The target is proteasome assembly chaperone 3 from Nitrososphaeria, possibly a single domain of it.

Target sequence: MLIEKEFTVASRSFRLRLLKYANGCVLSLSEGSEDRLAGLHLTLKQEKNLTSTTIIPDRYGEVLLEILGQILANHISGILITTLYLRSTLSSEEVSQILNNLNSILSGPTKS

Starting nanobody, numbered sequentially: QVQLVESGGGLVQAGDSLRLSCAASGRTSRLSKMGWFRQAPGKERERVASIFLEYGYIDYADSVKGRFTISRDNAKRTLYLQMNTLKPEDTAVYYCAASERGTILYWGQGTQVTVSS

In silico complex, binder last:
Amino acid sequence: MLIEKEFTVASRSFRLRLLKYANGCVLSLSEGSEDRLAGLHLTLKQEKNLTSTTIIPDRYGEVLLEILGQILANHISGILITTLYLRSTLSSEEVSQILNNLNSILSGPTKS
Amino acid sequence: QVQLVESGGGLVQAGDSLRLSCAASGRTSRLSKMGWFRQAPGKERERVASIFLEYGYIDYADSVKGRFTISRDNAKRTLYLQMNTLKPEDTAVYYCAASERGTILYWGQGTQVTVSS
Repeated sequence: MLIEKEFTVASRSFRLRLLKYANGCVLSLSEGSEDRLAGLHLTLKQEKNLTSTTIIPDRYGEVLLEILGQILANHISGILITTLYLRSTLSSEEVSQILNNLNSILSGPTKS
Repeated sequence: QVQLVESGGGLVQAGDSLRLSCAASGRTSRLSKMGWFRQAPGKERERVASIFLEYGYIDYADSVKGRFTISRDNAKRTLYLQMNTLKPEDTAVYYCAASERGTILYWGQGTQVTVSS
């Protein structure tokens, strides 16, 4: 199951894509009109056990990449893959809005 | 390269409060996250609470939400866990942990918390 959400914060546009699998998910956050890969993070969630690591660091969103993985782990078990691409550093407001939009797509199915 | 030392554990009665401290020393500038874990006898170690050092994002295990509060004093490089309304089920060894790049690399020795009914 694929869930997509596009949104804009000030003049920056973002796209979240969540692809659910039986045993985990892939989450991507891309800035701009072009889907790109940059940072890559792996989270393994088994019941209450959580192990994670950043595989490819990102100079603009390294900590955000970790936070996205943690939020996924609160909702989804298994193999959780997170990737992101950002054009520049994020303000606190931009991070807040990205997290709000992620929580929106994780809160349950939207009537399509 | 980072050393974590816990303190503040002890024996208390159900309903009591206790405050744990974790002093961090060494090269702490690369840490991305700190947190508290616990392990009860015969059980696997479980996450209790964590705080990301950038943006201040905080996460709690469901079993402690509303009762426990994680906080940090950057000037003293100290992580705290305020534990209120303690239950016998909270009995465990509590560990401080710290991460770099999403990986927990440092653990403290642990401090025992025992909650009697």

Every structure and binding effect here was inferred by computation, not observed.

## Position 29

We began with phenylalanine in place of the binder's Ser29, a CDR1 residue with no steady target contact. This variant's engagement with the target likely faded. Phe29 found no partner either, and polar links to the target's Glu66, Asn49 and Lys48 disappeared, suggesting an indirect effect. The starting design remained our reference.

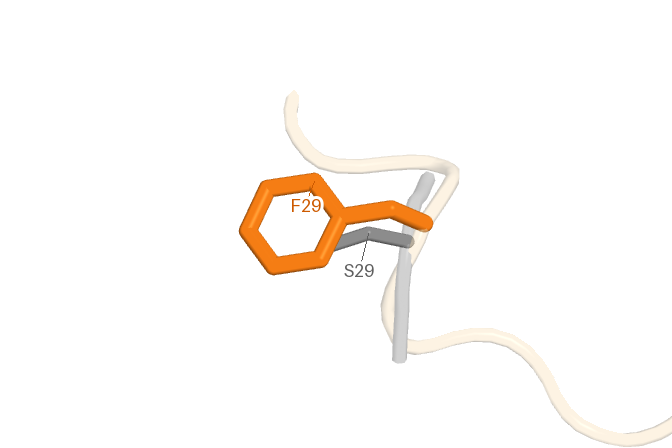
Phenylalanine in place of Ser29, with the old binder laid onto the new pose, old side chain gray and new orange; target residues, blue in these close-ups, are too distant to appear. Only one of the repeated predictions is pictured each time, with dashes for its possible hydrogen bonds; the text goes by what most predictions agree on, which may be fewer bonds.

## Positions 52, 55 and 101

Next came lysine in place of Phe52, leucine in place of Tyr55 and asparagine in place of Arg101. The two CDR2 aromatics lay against the target's helices around Val63 and Ile67, while Arg101, in CDR3, bonded to the target's Thr54 and paired with its Glu62. Together, the substitutions gave a severely compromised predicted affinity. No reliable binding arrangement emerged, and we could not apportion the blame.

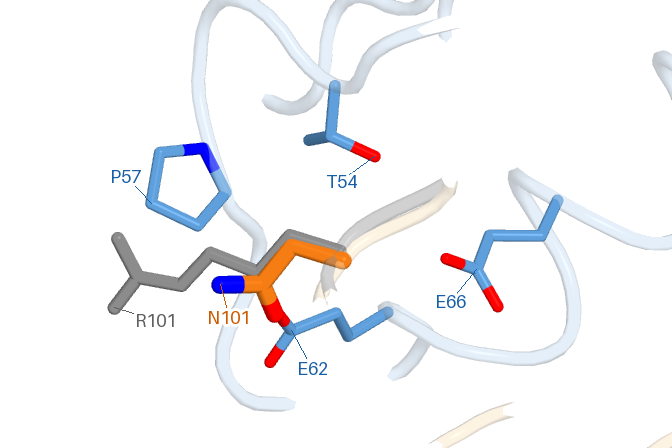
Asparagine in place of Arg101, overlaid on the earlier pose near target Thr54, Pro57, Glu62 and Glu66.

## Positions 59 and 99

Here we had glutamate in place of Asp59 and alanine in place of Ser99. Asp59, in CDR2, touched the target's Gln70 and hydrogen-bonded to its Asn74; Ser99, in CDR3, had no regular partner. The pair appeared beneficial to predicted binding and entered the reference. Glu59 bonded to both target amides, and the binder's Lys33 also reached Gln70, although framework links to the target's Asn49 and Lys48 lapsed. Ala99 stayed out of contact. Extra hydrogen bonding may have helped, but neither substitution was tested alone.

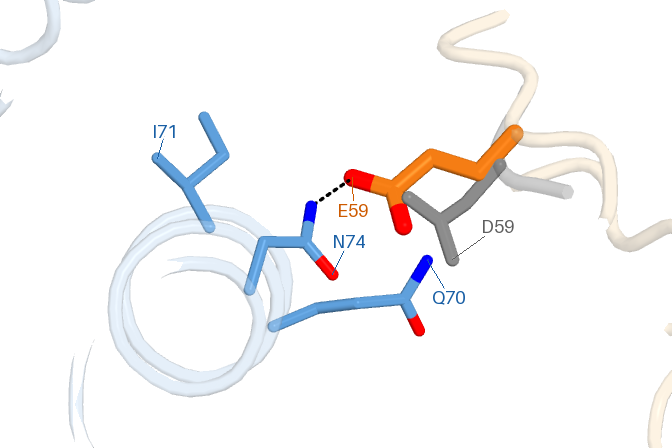
Glutamate in place of Asp59, beside target Gln70, Ile71 and Asn74.

## Positions 29, 59 and 104

This variant had phenylalanine in place of Ser29, aspartate in place of Glu59 and tyrosine in place of Ile104 in CDR3. Of the old residues, only Glu59 consistently met the target, at Gln70 and Asn74. For this binder, the combination helped predicted binding, and all three were carried forward. Asp59 kept both hydrogen bonds, while neither new aromatic settled against the target. The binder's Glu46 regained its salt bridge to the target's Lys48, and Lys33 let go of Gln70. Phe29 had been unfavorable alone, so either its context mattered or the other substitutions outweighed it.

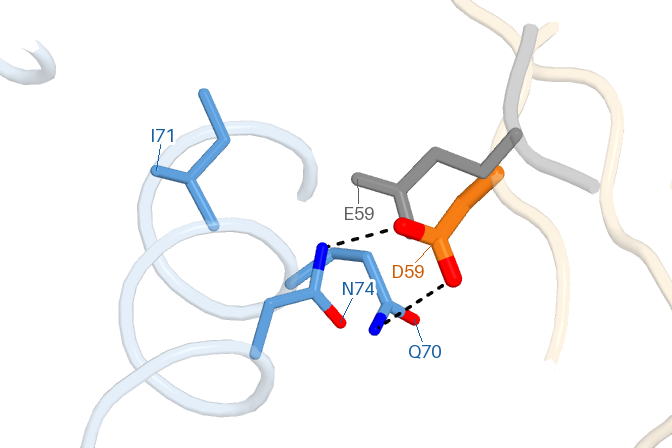
Aspartate in place of Glu59, beside target Gln70, Ile71 and Asn74.

## Position 104

Then came glutamine in place of Tyr104, which had no lasting contact with the target. It yielded a binder predicted to grip much less firmly than the reference. Gln104 made no steady contact either, but the binder's Arg101 lost its backbone bonds to the target's Thr54, and Ser32 lost its bond to the target's Glu66. Perhaps the tyrosine had been holding CDR3 in shape.

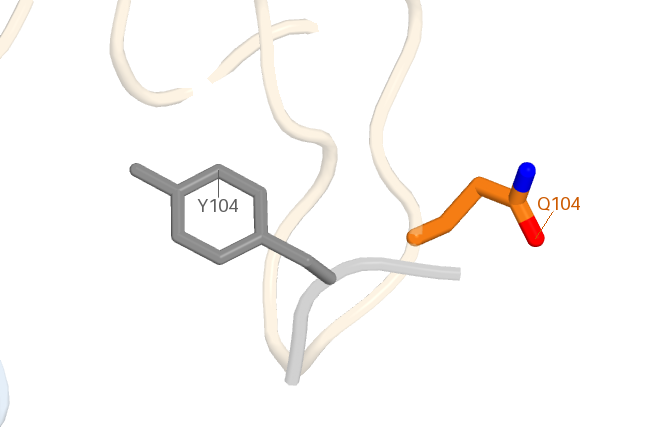
Glutamine in place of Tyr104, with no target residue near enough to draw.

## Position 53

We turned to arginine in place of Leu53, a CDR2 residue without a stable target partner. This variant's engagement likely intensified greatly, and it became the reference. Arg53 formed a salt bridge with the target's Glu62 and rested against its Val63, while the binder's Tyr55 picked up contact with the target's Ile67. Arginine probably suited this spot because its long stem could cover a hydrophobic residue while its positive tip reached the acid next door.

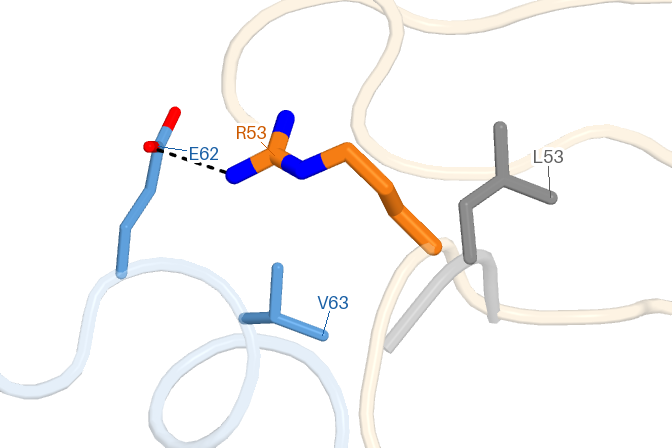
Arginine in place of Leu53, beside target Glu62 and Val63.

## Position 55

Next was asparagine in place of Tyr55, whose ring covered the target's Val63, Leu64, Ile67 and Val95. Introduced into the binder, it gave a drastically compromised predicted affinity. The model could no longer place the binder with confidence. A small polar amide was presumably a poor cover for such a broad hydrophobic patch.

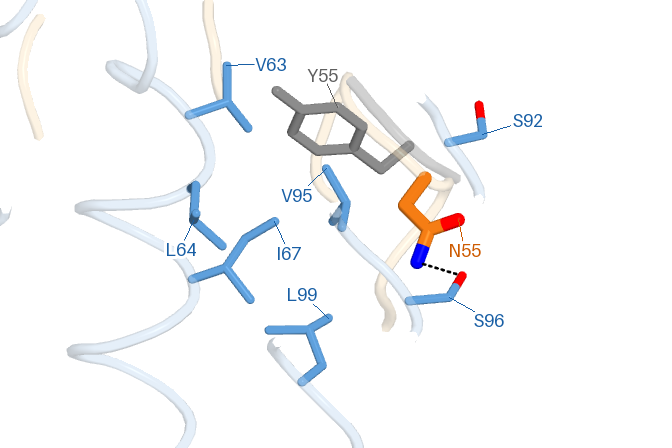
Asparagine in place of Tyr55, with target Val63, Leu64, Ile67, Val95 and their neighbors.

## Position 32

Now consider valine in place of Ser32, which hydrogen-bonded from CDR1 to the target's Glu66. The substitution appeared detrimental to predicted binding. Val32 leaned on the target's Glu62 and Glu66 but had no hydroxyl to offer. The binder's Lys33 gained a salt bridge to Glu66, yet Tyr55 slipped off the target's Leu64 and Ile67, and the Lys48 bridge broke. This acidic spot seemed to prefer a small hydrogen-bond donor.

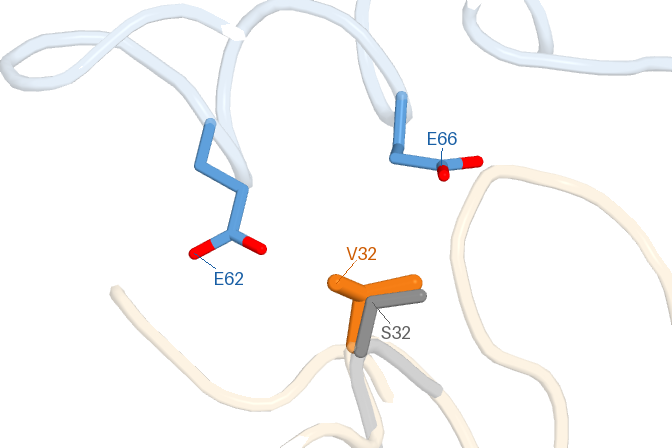
Valine in place of Ser32, beside target Glu62 and Glu66.

## Positions 32 and 102

This variant combined glycine in place of Ser32 with aspartate in place of Gly102. Both old residues bonded to the target's Glu66, and the backbone of Gly102, in CDR3, also held the target's Ser52. For this binder, the pair greatly hindered predicted binding. Gly32 fell out of contact. Asp102 bonded to the target's His41, Ser52 and Thr54, but brought negative charge close to Glu66, and the binder's Arg53 lost its grip. Crowding, repulsion and the missing serine could each have contributed.

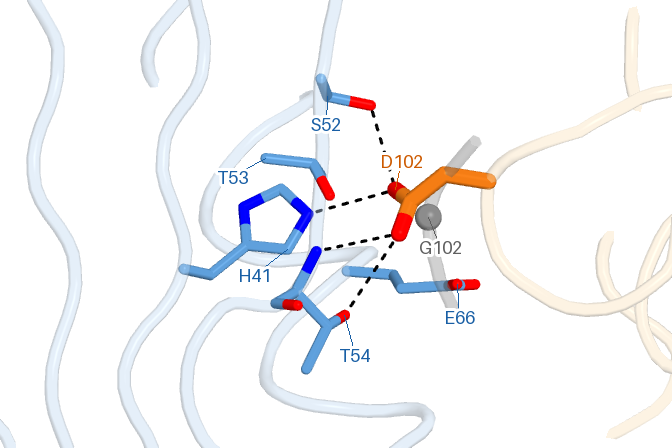
Aspartate in place of Gly102, among target His41, Ser52, Thr53, Thr54 and Glu66.

## Positions 52 and 53

Then we had tyrosine in place of Phe52 and isoleucine in place of Arg53. Phe52 spanned the target's Val63, Glu66, Ile67 and Gln70, and Arg53 held its Glu62 and Val63. The result was a binder expected to grip far less firmly than the reference. Tyr52 kept its contacts apart from Gln70, whereas Ile53, like the original leucine, engaged nothing steadily. The lost salt bridge was a plausible cause, though the tyrosine may have shared responsibility.

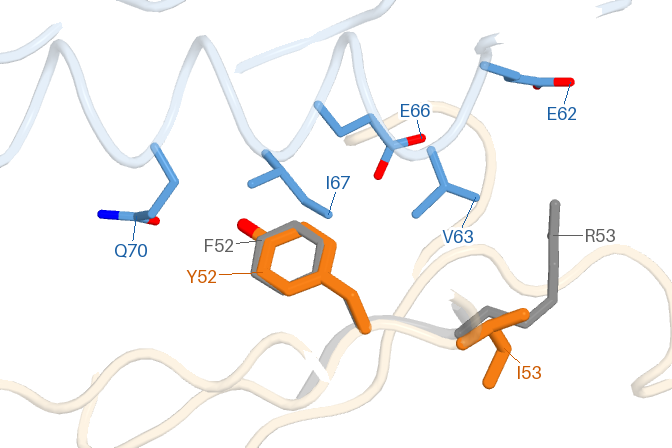
Tyrosine in place of Phe52 and isoleucine in place of Arg53, near target Glu62, Val63, Glu66, Ile67 and Gln70.

## Positions 55 and 57

Next came histidine in place of Tyr55 and leucine in place of Tyr57. Tyr55 sat on the target patch around Val63 and Val95, and Tyr57 extended CDR2's coverage over the target's Ile67, Ile71 and Leu99. This variant's engagement likely faded sharply. Its position on the target was left uncertain, perhaps because the smaller side chains together covered too little hydrophobic surface.

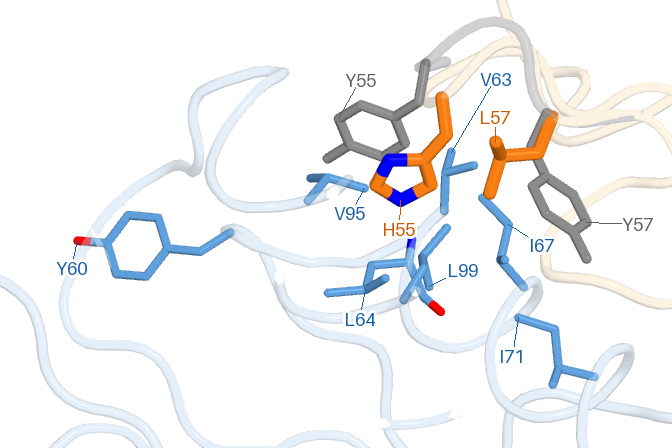
Histidine in place of Tyr55 and leucine in place of Tyr57, overlaid on the earlier pose near target Val63, Ile67, Ile71, Val95 and Leu99.

## Position 102

Here was asparagine in place of Gly102, whose backbone linked the target's strand residue Ser52 and helix residue Glu66. Introduced alone, it gave a heavily compromised predicted affinity. Asn102 touched the target's His41 and bonded to its Thr54, but the glycine's backbone bonds vanished, as did the contacts of the binder's Arg53. Since asparagine is neutral, repulsion could not explain this; the site probably needed glycine's smallness or flexibility.

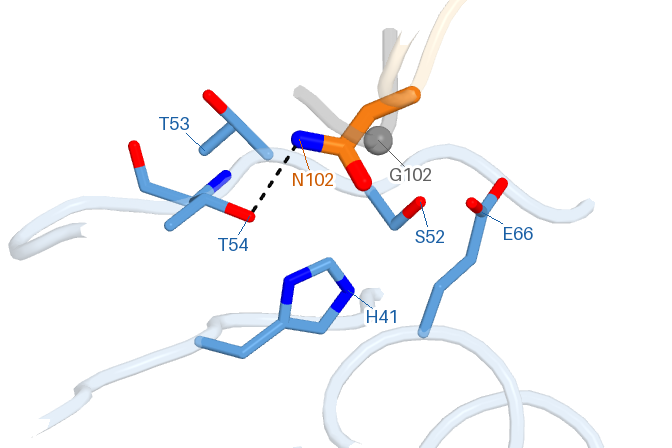
Asparagine in place of Gly102, among target His41, Ser52, Thr53, Thr54 and Glu66.

## Positions 52, 57 and 103

This variant carried asparagine in place of Phe52, arginine in place of Tyr57 and proline in place of Thr103. The aromatics flanked the target's Ile67, while Thr103, in CDR3, bonded to the target's Thr53 and the backbone of its Ser52. The trio appeared highly detrimental to predicted binding. No convincing complex was found. Polar residues on hydrophobic ground and proline's inability to donate hydrogen bonds were both possible causes.

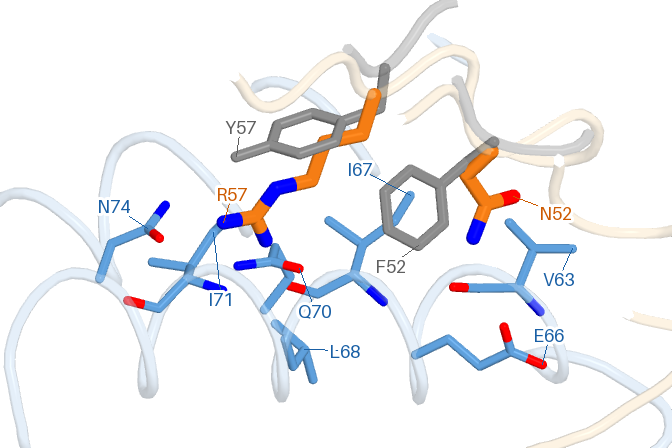
Asparagine in place of Phe52 and arginine in place of Tyr57, overlaid on the earlier pose near target Val63, Ile67, Gln70 and Ile71.

## Positions 57 and 102

We then saw leucine in place of Tyr57 and arginine in place of Gly102. The tyrosine covered the target's Ile67, Ile71 and Leu99; the glycine bonded to its Ser52 and Glu66. For this binder, the pair strongly hindered predicted binding. The model settled on no dependable orientation. Arginine may have been too bulky despite the nearby acid, though we could not separate that from the loss of the ring.

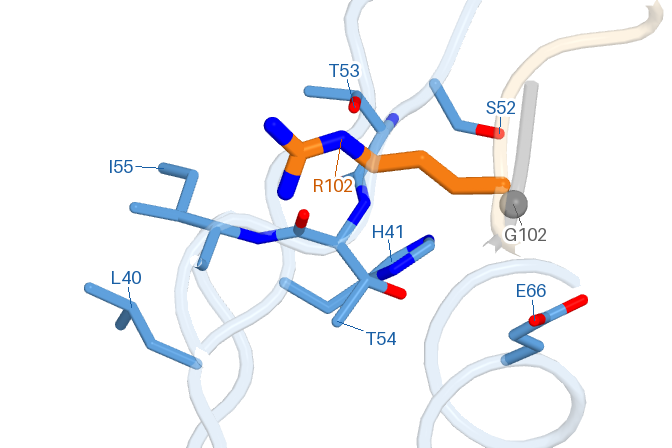
Arginine in place of Gly102, overlaid on the earlier pose near target His41, Ser52, Thr54 and Glu66.

## Positions 53, 59 and 102

Next we had histidine in place of Arg53, asparagine in place of Asp59 and lysine in place of Gly102. The old residues held, respectively, the target's Glu62 and Val63, Gln70 and Asn74, and Ser52 and Glu66. This yielded a binder predicted to grip much more weakly than the reference. Its placement was too doubtful to read contacts from, but losing the arginine and crowding the glycine site both fitted earlier patterns.

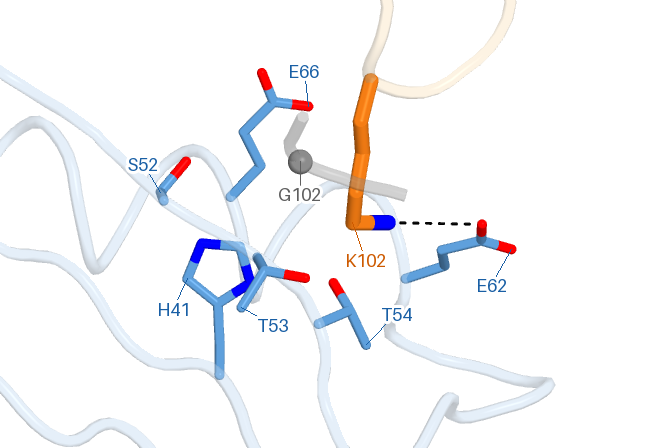
Lysine in place of Gly102, near target His41, Ser52, Thr53, Thr54, Glu62 and Glu66.

## Positions 32 and 55

This variant had alanine in place of Ser32 and phenylalanine in place of Tyr55. The serine bonded to the target's Glu66, and the tyrosine lay across its Val63, Leu64, Ile67 and Val95. Engagement likely faded a great deal. Ala32 only grazed the target, and Phe55 retained just Val63 and Val95. The binder's Lys33 again paired with Glu66, while Arg101 lost a backbone bond to the target's Thr54. Each substitution removed a hydroxyl, and either loss might have unsettled the fit.

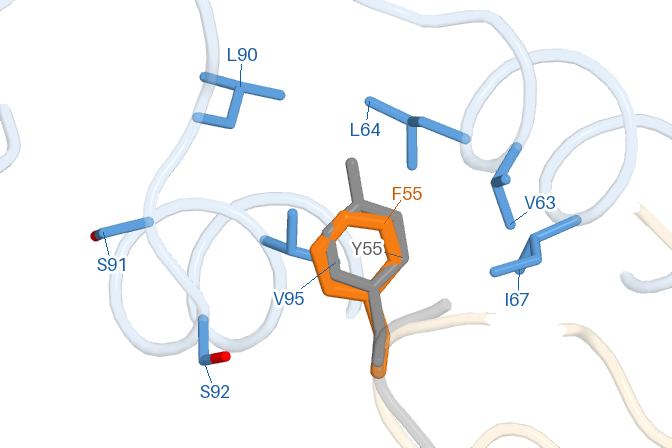
Phenylalanine in place of Tyr55, with target Val63, Leu64, Ile67, Val95 and their neighbors.

## The design and its target

The best design overall was the variant that introduced Arg53, which also carried Phe29, Ala99 and Tyr104, with Asp59 restored. Its interface was confidently modelled, and its predicted binding was far better than at the start.

Final sequence: QVQLVESGGGLVQAGDSLRLSCAASGRTFRLSKMGWFRQAPGKERERVASIFREYGYIDYADSVKGRFTISRDNAKRTLYLQMNTLKPEDTAVYYCAAAERGTYLYWGQGTQVTVSS

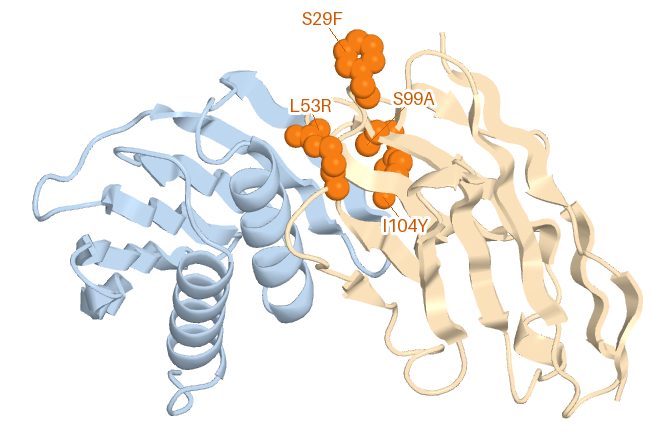
The final complex, target pale blue and binder pale orange, with side chains that differ from the start as orange spheres.

So what did this target want? The predictions favored large aromatics, the binder's Phe52, Tyr55 and Tyr57, over the helical surface formed by the target's Val63, Leu64, Ile67, Ile71, Val95 and Leu99. Beside it, they favored Arg53 for the target's Glu62 and the small donor Ser32 for its Glu66. Either acid at binder position 59 could bond to the target's Gln70 and Asn74.

Along the target's strand from Ser52 to Thr54, the predictions favored hydrogen bonds from the binder's Arg101, Gly102 and Thr103, with Tyr104 possibly supporting the loop. They argued against smaller or more polar replacements for the aromatics, against removing the hydroxyl at 32 or the arginine at 53, and against every side chain tried at 102, even those that made new contacts of their own.